Scientist: This site on a transcriptional regulator from the Terrabacteria group mixes positively charged arginines with aromatic rings and a loop rich in proline and valine. How does a minibinder accommodate both charge and grease?

The target is: MSAAHRREEGTRHILDRIGDRWTVLIVVALRDGSVRFSELRRRVEGISQKMLTQTLRGLERDGIVRRTVYPEVPVRVEYTLTEAGRTLCEPLSALEEWSIAHLGDVSAAQESYDRAHRPPADSTDRDK

The 64-residue starting binder is: MSEEEVREIFKDYLEKNEAALEALKKIVEENPSFKDSLQDVIDDKEEAIKVLKEEEIKALRALQ

A model of the two together, with the target as the first chain:
Amino acid sequence: MSAAHRREEGTRHILDRIGDRWTVLIVVALRDGSVRFSELRRRVEGISQKMLTQTLRGLERDGIVRRTVYPEVPVRVEYTLTEAGRTLCEPLSALEEWSIAHLGDVSAAQESYDRAHRPPADSTDRDK
Amino acid sequence: MSEEEVREIFKDYLEKNEAALEALKKIVEENPSFKDSLQDVIDDKEEAIKVLKEEEIKALRALQ
């Protein structure tokens, strides 16, 4: 296994990480500064508490996200992008913008596909 | 800072946060109408407790 192949494997790991929808949404949600866990959960609609924790720990391990513990009463924990994580904001924001701009076209294509692959309306009694 | 001092500091923080979390959960149980307004605080405190346990382990490892 050459060094070039090991670099390609490392790159694939990072691409797999950023291809995870929760990772993309979390990095974009952090672009404007540090936030608390509950605010991230609200910004990343549909994410479970367990999934958010797991994703944040993975991003922390990869050096993309850093947490800060403020020893206040009550204790406050915030998450922010590292310098390295911030370099992902532009490419991931572009992906988010593409998604928003094409949502209607994608939805229409999905509906067309689903109609073409859905059983005829009189084919089942359990359609409702 | 000694291992014992680290454990004592984190024990104090954990006890305070766990007590506050239990109090918040009881308030929501007794007054379900507060769930939406208190859920963010509960979520944040549950995460903070997990973080404190992780930070204690990190601090103890740093002493070695």

Colleague: Every structure and outcome here is a computed prediction, not a measurement. Each candidate is made from, and compared with, the best design so far, called the reference. Changes are always in the binder.

Scientist: N17 in helix 1 grazes target P74 and V75, and K45 in helix 2 grazes P74. Would N17D/K45M make the binder better?

Colleague: Probably not; it looks far worse. No reliable binding arrangement emerges, and such light contacts don't explain why.

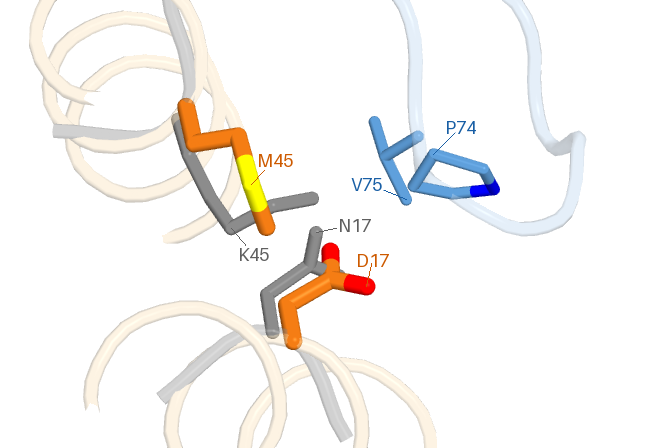
N17D/K45M is overlaid on the reference pose near target P74 and V75, with old side chains gray, new ones orange and target residues blue. Throughout, dashed lines are the polar contacts of just the one model drawn; the description keeps to bonds found in a majority of the models.

Scientist: In helix 2, E54 forms salt bridges with target R57 and R67, while K58 sits near the like-charged R67. Does E54W/K58R improve binding?

Colleague: No, predicted binding is far worse, with no dependable pose. Tryptophan cannot replace those salt bridges, and arginine probably preserves the repulsion.

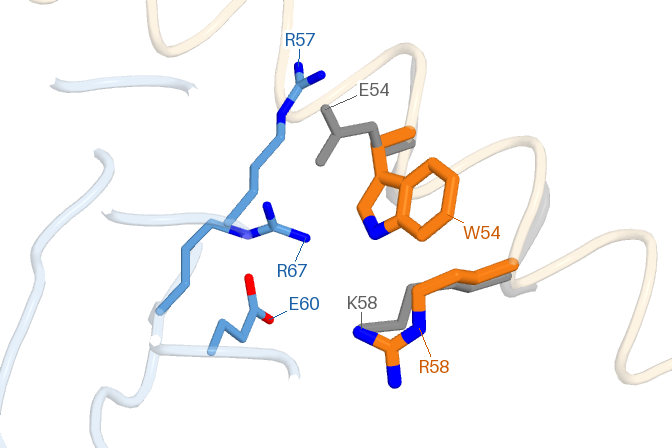
E54W/K58R is shown with target R57, E60 and R67.

Scientist: K50 brushes target Q49, T53 and R57, one turn from the salt-bridging E54. Is K50M/E54Q harmful or helpful?

Colleague: Very harmful, by prediction, and the placement is uncertain. Glutamine keeps glutamate's shape, suggesting that charge matters at 54, though K50M may contribute.

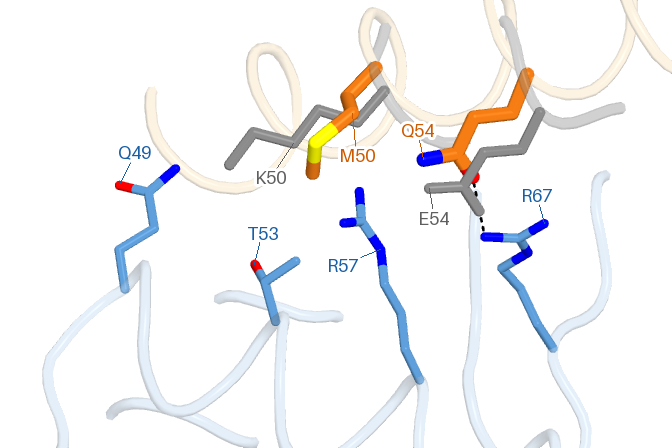
K50M/E54Q is shown with target Q49, T53, R57 and R67.

Scientist: V51 in helix 2 rests against target R67 and V77. What does V51F do to the interaction?

Colleague: It is predicted to loosen it greatly, leaving no convincing pose. The ring is probably too large for the space valine fills.

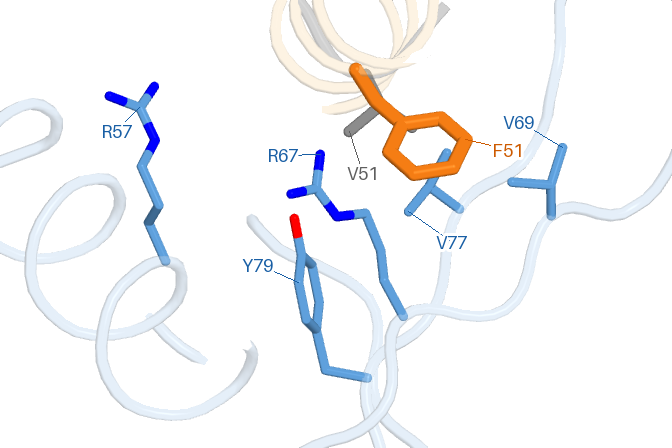
V51F is shown with target R57, R67, V69, V77 and Y79.

Scientist: E47 lies against target F37 and Y79, hydrogen-bonds to T53 and Y79, and pairs with R57. Binder L52 touches target V75. Would E47K/L52F lose grip?

Colleague: Yes, its modelled grip loosens sharply, with no settled placement. Lysine would put positive charge beside target R57, and the larger residue at 52 may add crowding.

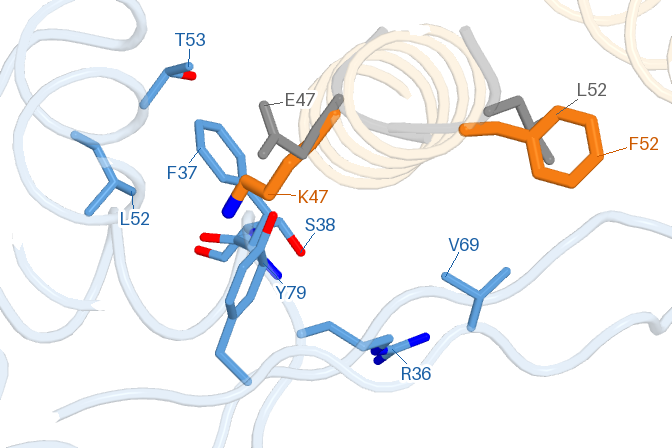
E47K/L52F is overlaid on the reference pose with target R36, F37, S38, L52, T53, V69 and Y79.

Scientist: D44 in helix 2 touches target R36 and hydrogen-bonds to the F37 and S38 backbone and the S38 side chain. V51 meets target R67 and V77. Would D44N/V51A strengthen the grip?

Colleague: No, the predicted grip is much weaker and the pose unreliable. Asparagine removes a charge and alanine shrinks a nonpolar contact; either could be responsible.

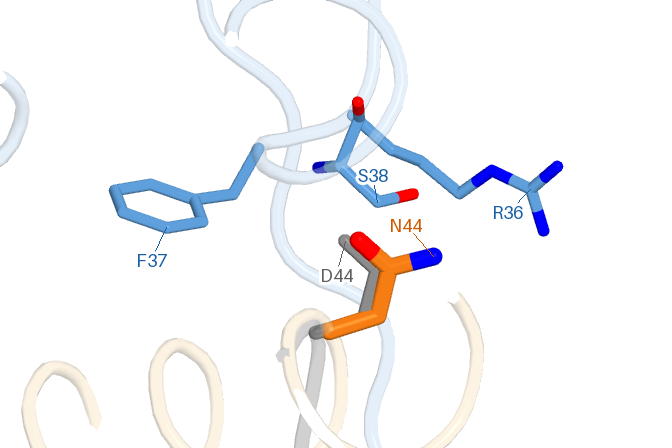
D44N is overlaid on the reference pose with target R36, F37 and S38.

Scientist: Would D44E alone, at that hydrogen-bonding position, make the binder better?

Colleague: Probably not; it looks worse, with no trustworthy pose. The charge remains, so aspartate's shorter reach seems to matter for meeting the target backbone.

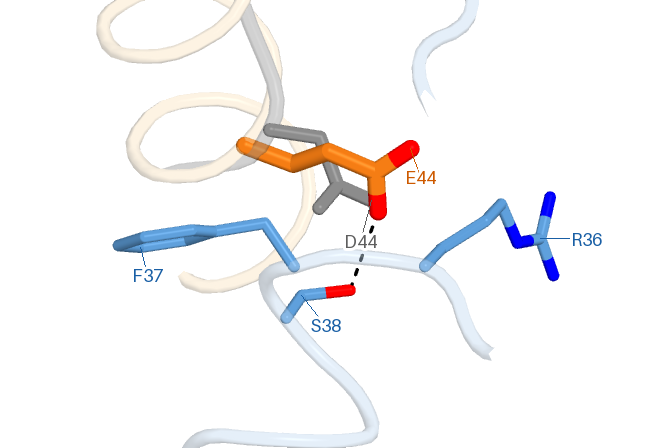
D44E is shown with target R36, F37 and S38.

Scientist: A20 and I27 in helix 1 make no lasting target contact. Does A20Q/I27E improve binding?

Colleague: Yes, predicted binding goes up, and this candidate becomes the reference. Q20 just reaches target P74, while E27 makes no steady contact. Extra negative charge may suit this arginine-rich site, but the contacts explain little.

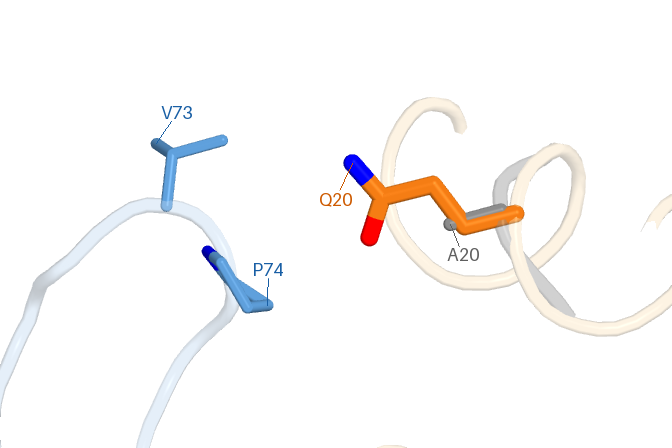
A20Q is shown with target V73 and P74.

Scientist: In helix 2, F34 has no steady target partner, and D43 forms a salt bridge with target R41. Is F34K/D43T harmful or helpful?

Colleague: Helpful, in the prediction, so both changes join the reference. T43 gives up the bridge and nestles against target F37 and S38, where its methyl group may suit the ring. K34 stays off the interface, though it could contribute indirectly.

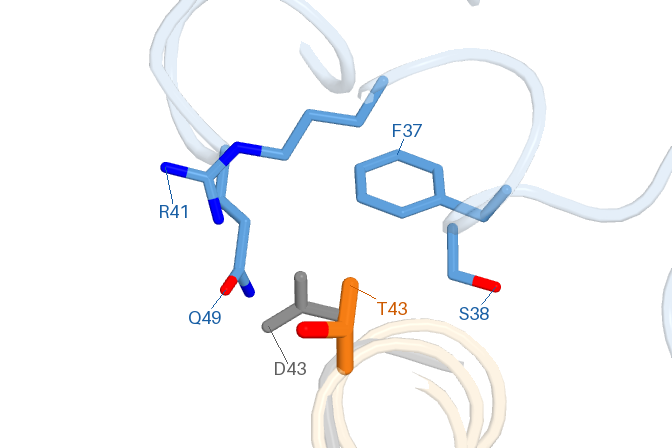
D43T is shown with target F37, S38, R41 and Q49.

Scientist: Q20 skims target P74, and D44 hydrogen-bonds to target F37 and S38. What does Q20L/D44L do?

Colleague: It greatly loosens the modelled interaction, and no clear pose remains. Leucine's side chain cannot hydrogen-bond, making D44L the likelier cause.

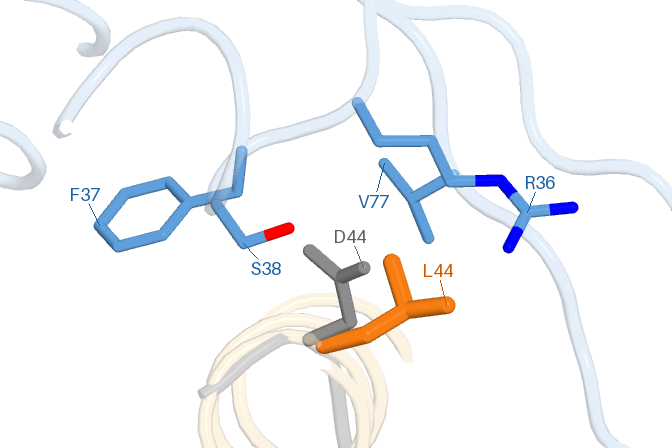
D44L is overlaid on the reference pose with target R36, F37, S38 and V77.

Scientist: D44 holds that backbone, while E47 engages target F37, T53, R57 and Y79. Would D44Y/E47N lose grip?

Colleague: Yes, its grip is expected to loosen severely, and its position is unresolved. Tyrosine is probably too bulky at 44, and the shorter, neutral asparagine cannot form a salt bridge at 47.

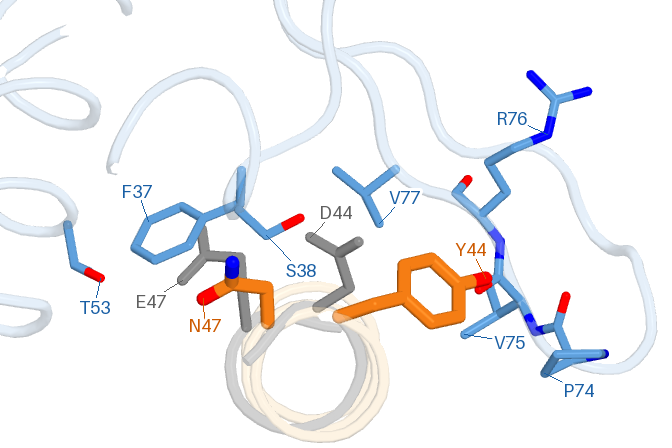
D44Y/E47N is overlaid on the reference pose with target F37, S38, T53, P74, V75, R76 and V77.

Scientist: In helix 2, E46 hydrogen-bonds to target Q49, and E55 pairs with target R67 and touches V69. Would E46H/E55W strengthen the grip?

Colleague: No, the computed grip is far weaker, without a credible pose. Losing both acids probably reduces attraction to this positive surface.

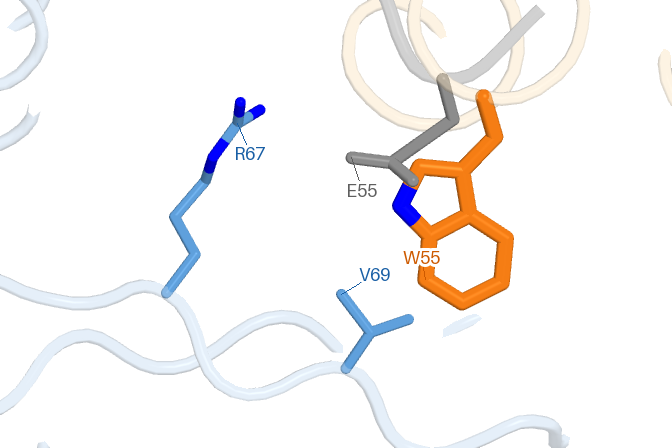
E55W is shown with target R67 and V69.

Scientist: With D44 bonded to target F37 and S38, and V51 against target R67 and V77, would D44L/V51I make the binder better?

Colleague: Probably not; it looks far worse and cannot be placed reliably. Lost hydrogen bonds at 44 could explain that, so isoleucine's own effect remains unknown.

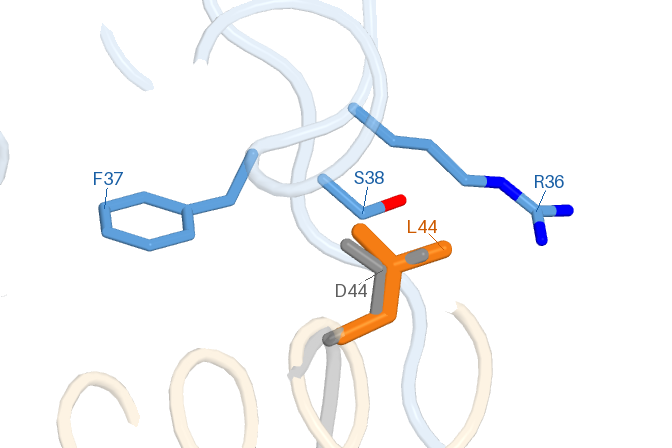
D44L is overlaid on the reference pose with target R36, F37 and S38.

Scientist: E47 pairs with target R57, and its neighbour A48 lightly touches target V75 and V77. Does E47R/A48M improve binding?

Colleague: No, predicted binding falls steeply, with no firm pose. Arginine at 47 probably repels target R57, as lysine would, and methionine may crowd the valines.

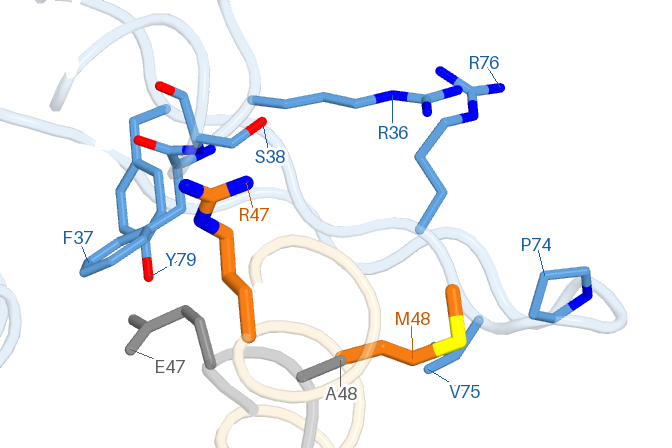
E47R/A48M is overlaid on the reference pose with target R36, F37, S38, P74, V75, R76 and Y79.

Scientist: E46 bonds to target Q49, and E47 to target T53, Y79 and R57. Is E46S/E47H harmful or helpful?

Colleague: Harmful, by prediction. S46 scarcely reaches Q49. H47 lies against target F37 and Y79 and keeps the Y79 hydrogen bond, but loses T53 and R57. Binder Y13 and E54 also lose their packing against target V75 and R57, respectively. Histidine apparently does only part of glutamate's job.

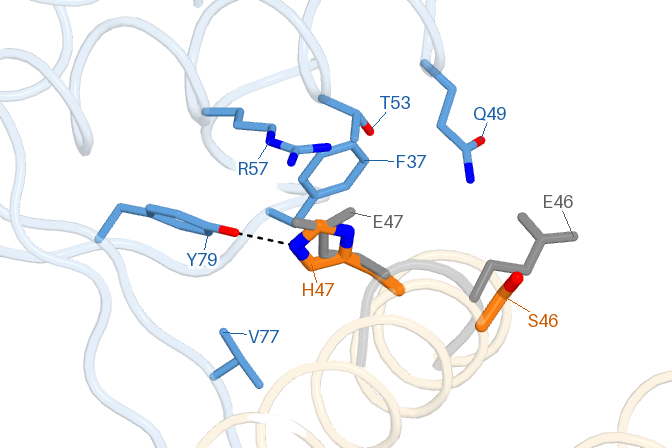
E46S/E47H is shown with target F37, Q49, T53, R57, V77 and Y79.

Scientist: K45 only grazes target P74. What does K45N do to the interaction?

Colleague: It tightens the predicted interaction and joins the reference. N45 still just grazes P74, but helix 1 gains contacts: K16 with target V73, and N17 and Q20 with target P74. A shorter side chain may let that helix approach the loop. The earlier methionine was long and came with N17D.

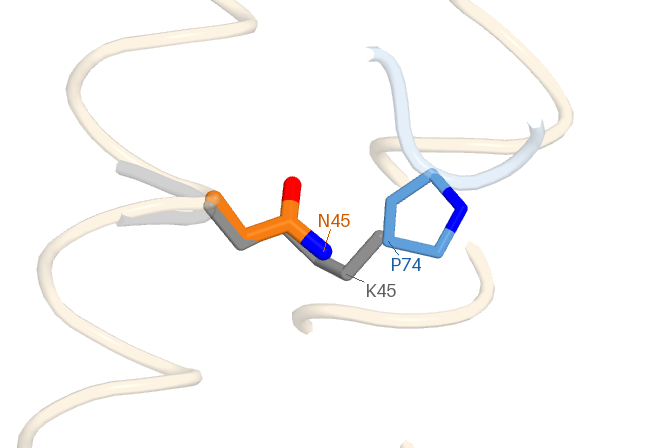
K45N is shown with target P74.

Scientist: T43 rests against target F37 and S38, while E55 pairs with target R67 and touches V69. Would T43D/E55F lose grip?

Colleague: Yes, its modelled grip loosens greatly. D43 regains the bridge to target R41 but loses threonine's packing, and F55 keeps V69 without the R67 bridge. Earlier references tolerate D43, so E55F is suspect, though both may contribute.

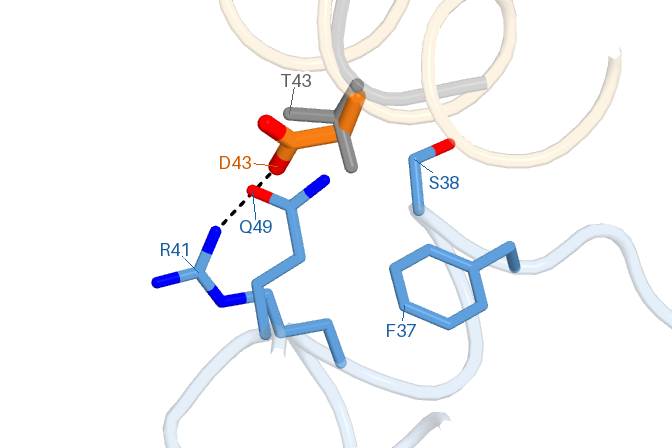
T43D is shown with target F37, S38, R41 and Q49.

Scientist: Which design is best overall?

Colleague: The one carrying A20Q/I27E/F34K/D43T/K45N. It is predicted to be far better than the start, with a confidently modelled interface.

Its sequence is: MSEEEVREIFKDYLEKNEAQLEALKKEVEENPSKKDSLQDVITDNEEAIKVLKEEEIKALRALQ

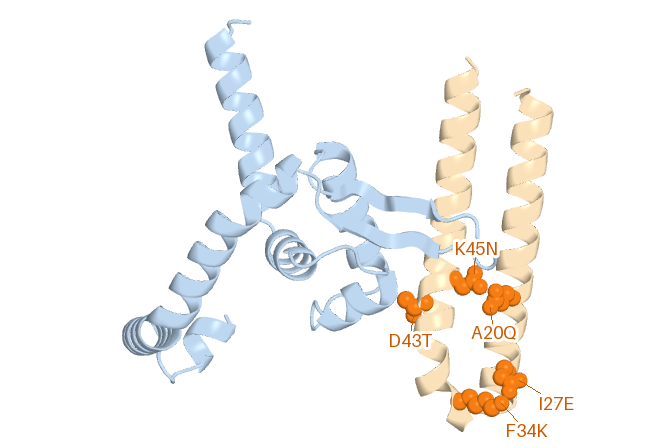
The final complex has the target in pale blue and the binder in pale orange, with side chains that differ from the start as orange spheres.

Scientist: So what does this target want from a binder?

Colleague: The predictions favor an acidic helix 2. Aspartate at 44 meets the target backbone at S38, and even glutamate does worse there. Glutamate at 47 links target T53, Y79 and R57, while E54 pairs with target R57 and R67, and E55 with R67. Binder D40 and E46 add polar contacts with target R42 and Q49.

Around those acids, they favor modest side chains: threonine at 43 against target F37, valine at 51 against target V77, and A48 and L52 against target V75. Asparagine at 45 appears to help helix 1, whose Y13, K16, N17 and Q20 cover the target's loop from P71 to V75.

They disfavor replacing D44, putting a ring at 51, placing positive charge at 47, and removing the acids at 54 or 55. Single changes support the advice for 44, 45 and 51; the rest comes from paired changes or modelled contacts alone and is less certain.